Tuning a nanobody against a Pseudoalteromonas LprI domain protein

The target is the lysozyme inhibitor LprI N-terminal domain-containing protein from Pseudoalteromonas.

Target sequence: MTCKHTSTLAKQAVQTLNDAKAQHQHALCKDARNNAYQREADGLAFKYLATCAQYGEHHALSLQAKESWLGARKAVQSRYPKPDY

Starting nanobody, numbered sequentially along the chain: QVQLVESGGGLVQTGDSLRLSCAASGRISSDYVFGWFRQAPGKERELVAAISWSGGNTYYADFAKGRFTISRDNAKNMLYLRMSSLKPEDTAVYYCAAGSIGYVSLRAAGWPYWGQGTQVTVSS

Here is the predicted structure of the unmutated complex.
């Protein structure tokens, strides 16, 4: 008894495992990205608010704080880009 | 996609305490910031306090430090502002606001989602 073509059940099983792996990987990347934002960027956003309140939004220290905040956001986005679907 | 509804405002006397509530609904994610603004007659809206989605970061305007506390209940999607030692100059319409932290600003114009406001009046 020889199988003359790939089993439909085997093809379906491979497809199901690939779909589950992709969904799991997407969830892991989303969690890592969210944790990195909280760890690396959100505190800088609130420091930016504080510098604007103390010095005004156009002051050099406020502009530096804004640059640090947005730079940290870009760094997180580069390390954990949203997956393509 | 986010709806905000304030409550808890009213008329109180100098020295009183008052707690404002904001019910949030819709698509809220972990990158959101929530804030309370106020607008006194003839003045622009000003940021009173802000809090990150997780609650790990807060901001208070100088006039609010030591008197006001912002907090969140993530399970109920509620935002609170507890105000104590109220003064006549705290009289204003208080607004709940929300948006992605990438838009956070002292200026009201940077915030995309708003409630309709709740009046707080503090008599002398």
């Amino acid at each position: 008894m020889t199988c003359k073509h790939t089993s439909t059940l085997a093809k379906q099983a491979v497809q199901t495992l690939n779909d589950a792996k992709a969904q799991h990987q997407h969830a892991l990347c989303k969690d890592a990205r969210n944790n990195a934002y909280q760890r690396e960027a959100d505190g800088l956003a609130f420091k930016y608010l504080a510098t604007c309140a103390q010095y005004g939004e156009h002051h050099a220290l406020s502009l530096q704080a804004k640059e640090s905040w947005l730079g940290a956001r870009k760094a997180v986005q580069s390390r954990y880009p949203k997956p393509d679907y | 996609q986010v709806q905000l509804v304030e409550s808890g405002g009213g008329l109180v006397q100098t020295g009183d305490s008052l707690r404002l509530s904001c019910a949030a609904s819709g698509r809220i994610s972990s990158d959101y910031v929530f804030g309370w603004f106020r607008q006194a007659p003839g003045k622009e809206r000003e940021l009173v306090a802000a809090i990150s989605w997780s609650g790990g970061n807060t901001y208070y305007a100088d006039f609010a430090k030591g008197r006001f506390t912002i907090s969140r209940d993530n399970a109920k999607n509620m935002l609170y502002l507890r105000m104590s030692s109220l003064k006549p100059e705290d009289t204003a319409v208080y607004y709940c606001a929300a948006g992605s932290i990438g838009y956070v600003s002292l200026r009201a114009a940077g915030w995309p989602y708003w409630g309709q406001g709740t009046q707080v009046t503090v008599s002398s």

Every structure and binding outcome here is a computational prediction, and none comes from an experiment.

The first variant makes the substitution S105Y in the nanobody's CDR3, where the serine only grazes target L49. It is computed to be unfavorable, so the starting design remains the baseline. The tyrosine lies against target E57 and hydrogen-bonds to it, but neighboring binder L106 loses its contact with target L49. The new polar contact may not repay the disturbed hydrophobic packing.

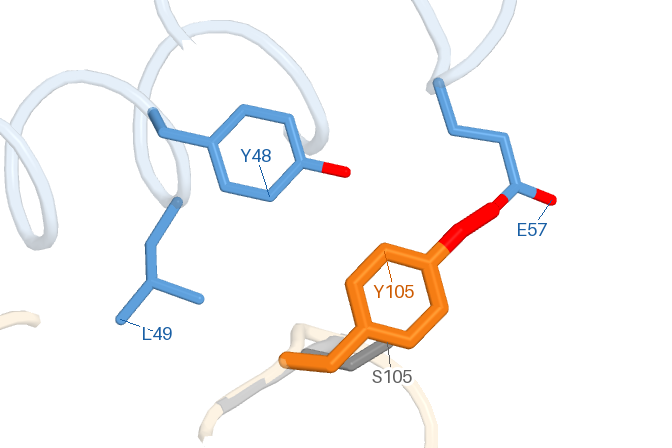
S105Y near target Y48, L49 and E57, with the old side chain in gray, the new one in orange and target residues in blue. Each close-up shows one of several predicted models, with close polar atoms joined by dashes; the text goes by what most predictions agree on, which may be fewer bonds.

Next, N57L in CDR2 is paired with L106F in CDR3. In the baseline, N57 rests on target F46, while L106 covers target L49, C52 and A53. The pair is computed to be unfavorable. L57 keeps target F46 and adds D42 and G43, whereas F106 keeps target C52 but trades L49 and A53 for E57. Giving up nonpolar contacts could be the cost, though either substitution may be responsible.

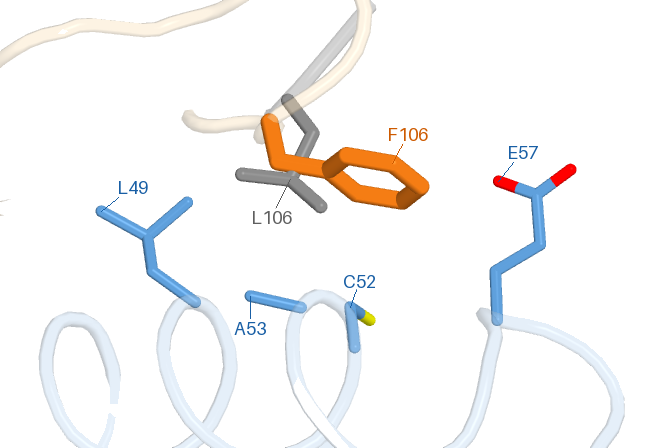
L106F with target L49, C52, A53 and E57.

A50F enlarges a CDR2 alanine that touches target F46. The change is computed to be strongly unfavorable, and the nanobody can no longer be placed reliably on the target. There are no new contacts to interpret, but a ring may simply not fit where a methyl group sat.

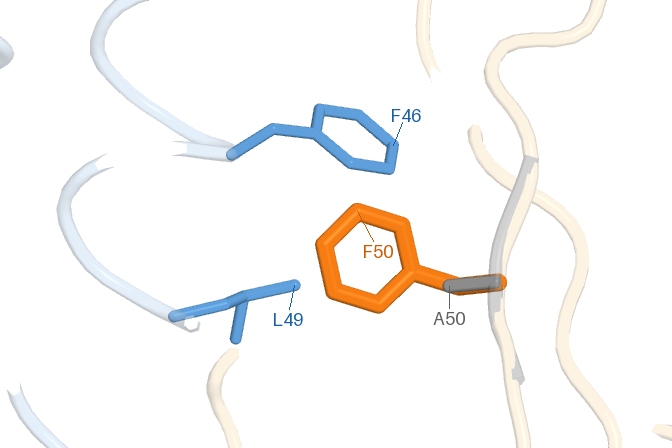
A50F laid onto the earlier design's pose, beside target F46 and L49.

A50L puts a branched aliphatic chain at the same site facing target F46. This too is computed to be strongly unfavorable, with no dependable binding arrangement. Two differently shaped hydrophobic residues fare alike, suggesting that binder position 50 has little spare room.

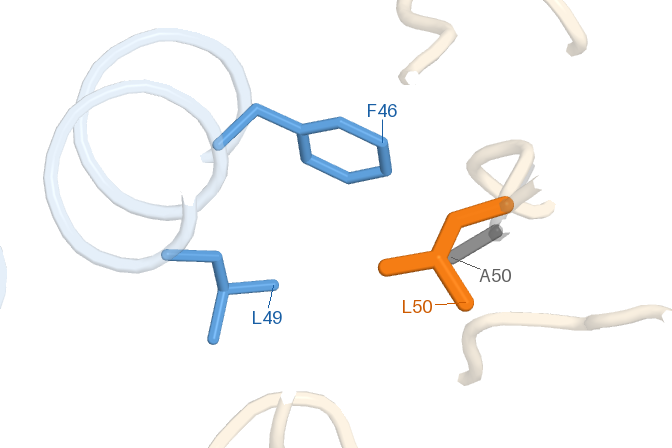
A50L beside target F46 and L49.

In CDR3, V104I lengthens a valine that contacts target L49 and W69. The substitution is computed to be favorable and enters the baseline. Isoleucine keeps those partners and also reaches target F46, so its extra carbon probably fills this hydrophobic patch more fully. Elsewhere, binder A50 loses contact with target F46, and binder R107 stops packing against target E57 while keeping its salt bridge.

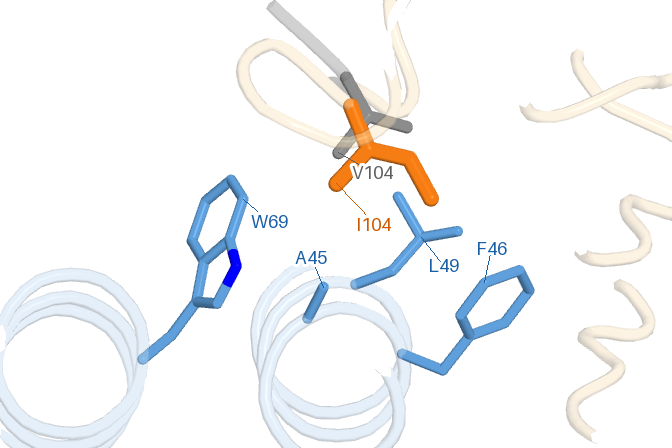
V104I among target A45, F46, L49 and W69.

R107K exchanges the CDR3 arginine in that salt bridge for another positive residue. Against the new baseline it is computed to be neutral, and arginine stays. The lysine makes no lasting contact with the target, which suggests that the bridge contributes little.

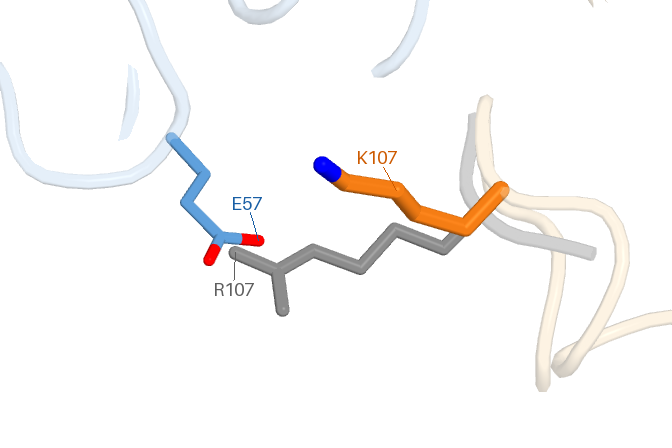
R107K near target E57.

The next variant combines S29K, at a CDR1 position without steady target contact, with Y59W in CDR2, where tyrosine spans target F46, L49, A50 and A53. Predicted binding is essentially unchanged, and neither is kept. K29 stays out of contact, W59 covers the same patch, and binder A50 regains target F46. One broad aromatic side chain appears able to replace another here.

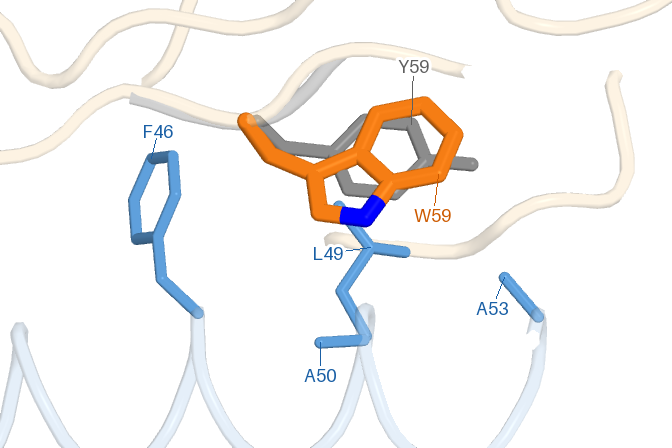
Y59W over target F46, L49, A50 and A53.

N57G removes the CDR2 side chain that rests on target F46. The result is computed to be strongly unfavorable. Glycine hardly reaches that ring, and binder I101 also loses a contact with it. The asparagine probably helps enclose target F46, and glycine's flexibility may loosen the loop as well.

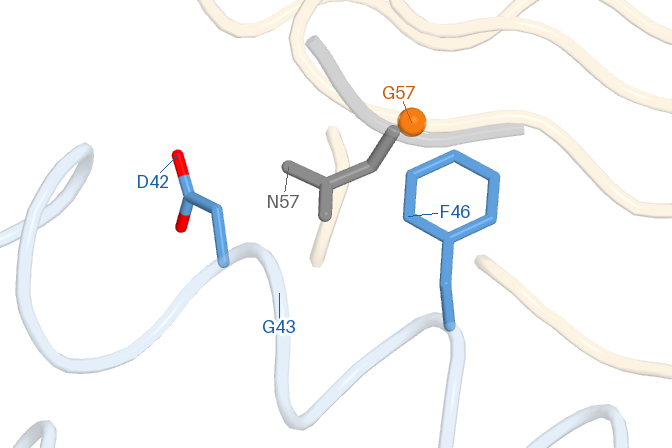
N57G with target D42, G43 and F46.

D31K reverses a CDR1 charge that has no regular target partner, while R107N replaces the arginine bridging to target E57. Together they are computed to be neutral, and the baseline stands. Neither new residue holds a target contact, and the hydrogen bond from binder S30 to target N34 disappears. Both that bond and the salt bridge seem dispensable.

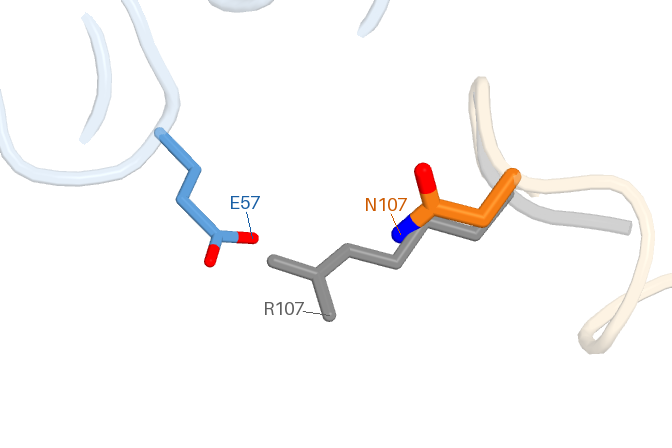
R107N near target E57.

G102L and L106Y come together in CDR3. The glycine only brushes target W69 and R73, and the leucine sits on target L49, C52 and A53. This variant is computed to be favorable, so both substitutions join V104I in the baseline. L102 now lies against target R73, Y106 keeps target C52 and A53 but not L49, and binder I104 gains target Y48. Leucine may supply packing that glycine cannot, since arginine has a nonpolar stem, but this variant alone cannot divide the credit.

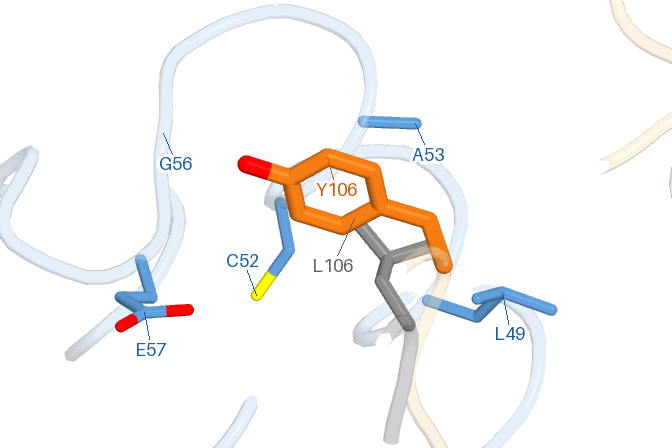
L106Y with target L49, C52, A53, G56 and E57.

I28T alters a CDR1 residue with no persistent target contact, and S54N alters a CDR2 serine that skims target Q38. The computed effect is negligible, and neither is adopted. T28 stays out of contact, while N54 meets target Q38 and hydrogen-bonds to it. Binder S30 also gains contact with that glutamine but loses its bond to target N34. Polar groups can bond to water instead, which may explain why rearranging them yields so little.

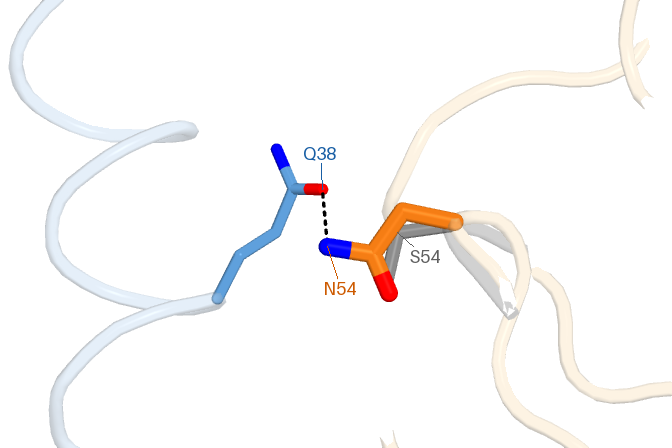
S54N beside target Q38.

Y59M puts a flexible chain in place of the ring spanning target F46, L49, A50 and A53. It is computed to be unfavorable. Methionine misses target A53 while retaining the rest. Given that tryptophan is tolerated, this stretch of target helix seems to prefer a broad, flat partner.

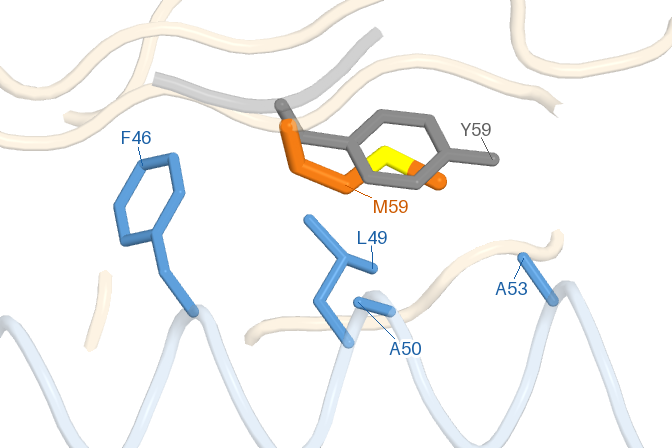
Y59M over target F46, L49, A50 and A53.

S52F and N57M both change CDR2 residues that lie against target F46. The combination is computed to be strongly unfavorable, and no trustworthy complex emerges. Crowding around the target ring is plausible, as at binder position 50, but neither substitution can be singled out.

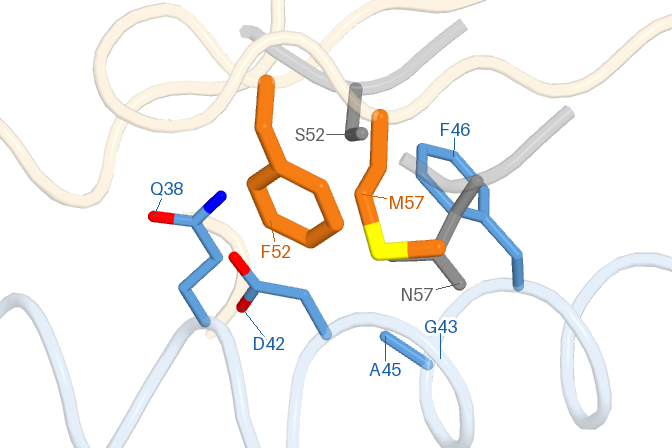
N57M and S52F with target Q38, D42, G43, A45 and F46.

S54N is now paired with Y106L, changing the serine near target Q38 and the tyrosine on target C52 and A53. The pair is computed to be neutral, leaving the baseline as it is. N54 only grazes target Q38 here, and the restored leucine covers target L49, C52 and A53. Leucine and tyrosine look interchangeable at binder position 106, pointing to G102L as the likelier source of the earlier gain.

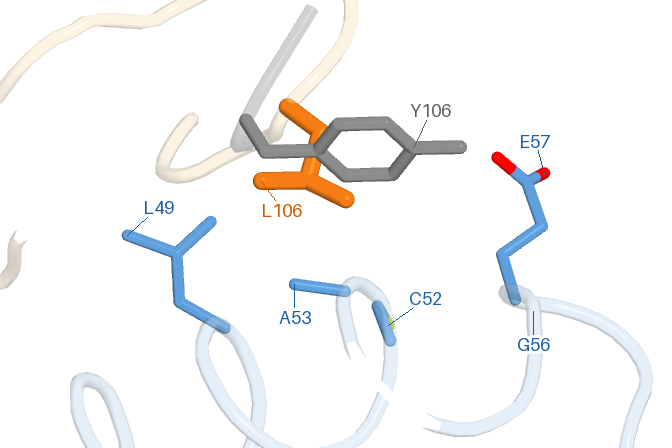
Y106L with target L49, C52, A53, G56 and E57.

R107K returns on the current baseline, where the arginine still pairs with target E57. Again it is computed to be neutral and is not retained. Lysine finds no stable partner, reinforcing the inference that this charge pair matters little.

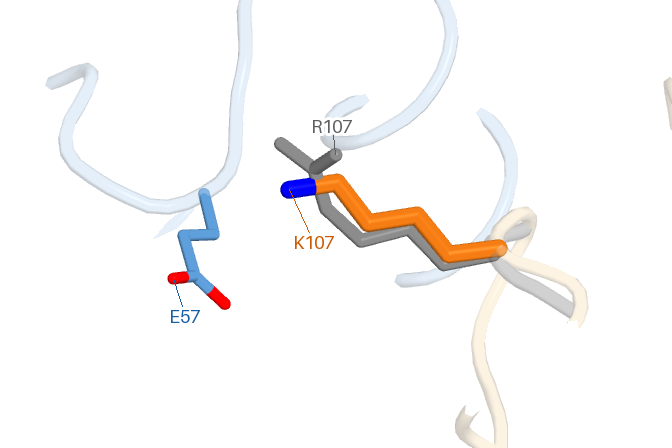
R107K beside target E57.

S54N is then made alone, at the serine that lightly touches target Q38. Modelled binding stays about level, and serine remains. The asparagine both contacts and hydrogen-bonds to target Q38, showing that an added hydrogen bond need not improve a prediction, perhaps because it only replaces bonds to water.

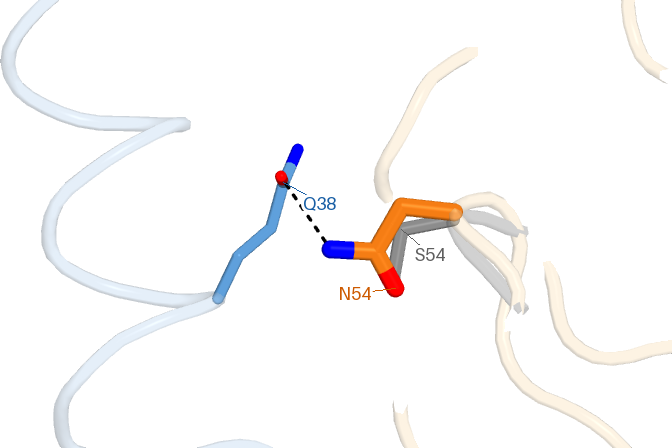
S54N with target Q38.

Y59I and R107Q replace the ring on target F46, L49, A50 and A53 and the arginine paired with target E57. The variant is computed to be strongly unfavorable. I59 falls short of target A53, Q107 scarcely meets target E57, and the binder's framework residue L47 loses target L49. Since other changes at position 107 are tolerated, losing the ring is the likelier cause, although it is not isolated here.

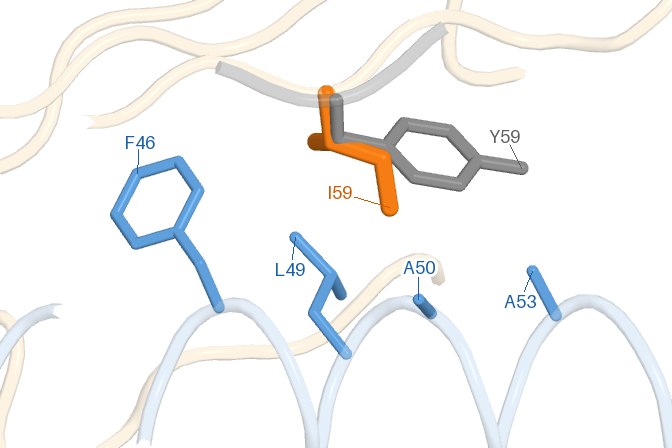
Y59I over target F46, L49, A50 and A53.

Y59E places a charge at the same tyrosine site, while Y106I replaces the ring on target C52 and A53. These substitutions are computed to be unfavorable. I106 preserves that position's contacts, but E59 touches only target A50. A carboxylate probably suits this nonpolar surface poorly, though a contribution from Y106I cannot be excluded.

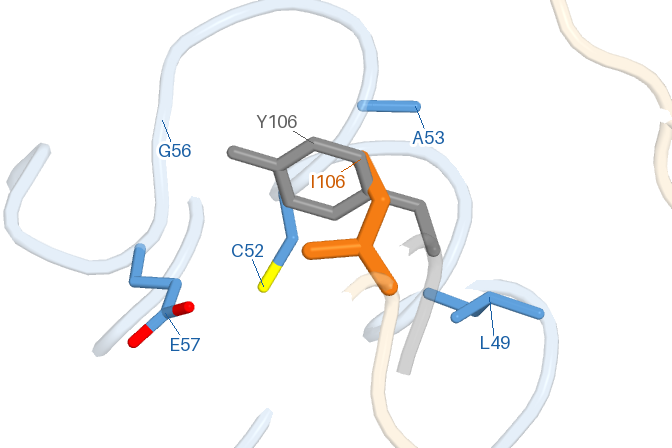
Y106I with target L49, C52, A53, G56 and E57.

Y59L is combined with R107K, again changing the ring that stretches from target F46 to A53 and the partner of target E57. The outcome is computed to be unfavorable. L59 keeps target F46, L49 and A50 but misses A53, and K107 has no steady contact. Binder L47 also loses target L49, and binder I104 loses target A45. As with methionine and isoleucine, hydrophobicity alone seems insufficient at position 59.

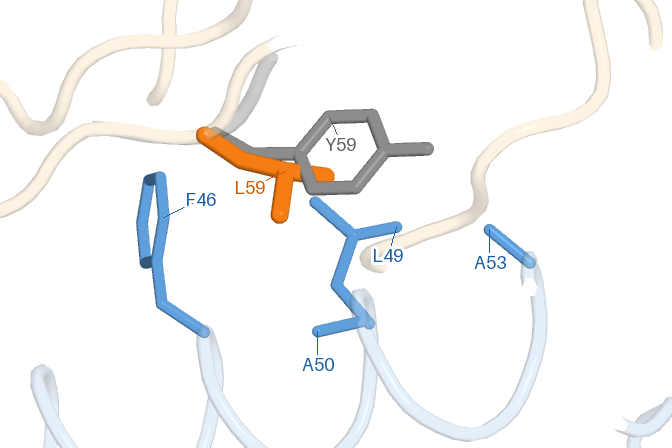
Y59L over target F46, L49, A50 and A53.

The best design overall carries V104I, G102L and L106Y. It is computed to be far more favorable than the starting nanobody, and its interface is predicted with confidence.

Final sequence: QVQLVESGGGLVQTGDSLRLSCAASGRISSDYVFGWFRQAPGKERELVAAISWSGGNTYYADFAKGRFTISRDNAKNMLYLRMSSLKPEDTAVYYCAAGSILYISYRAAGWPYWGQGTQVTVSS

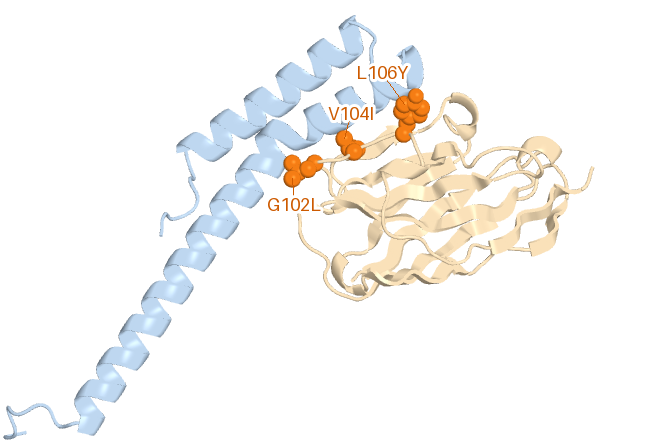
The final complex, with the target in pale blue, the binder in pale orange and the side chains that differ from the start as orange spheres.

The predictions favor a binder that closely covers the target's largely nonpolar helical surface around F46, L49 and A53. In the binder's CDR3, they favor isoleucine over valine at 104, where it meets target A45, F46, Y48, L49 and W69. They also appear to favor leucine at 102 against target R73, and they accept tyrosine or leucine at 106 over target C52 and A53. In CDR2, position 59 calls for a large aromatic residue, tyrosine or tryptophan, that reaches from target F46 to A53. Binder V33, L47 and I101 also contact the target, but their preferences are untested.

Around target F46, the predictions favor keeping the binder's small A50 and S52 together with N57. They argue against bulk at 50, glycine at 57, the S52F and N57M pair, the N57L and L106F pair, tyrosine at 105, and the nonaromatic residues tried at 59. Polar contacts with target N34, Q38 and E57 can come and go with little computed effect, so the predicted gains seem to lie in well-fitted hydrophobic packing from CDR3.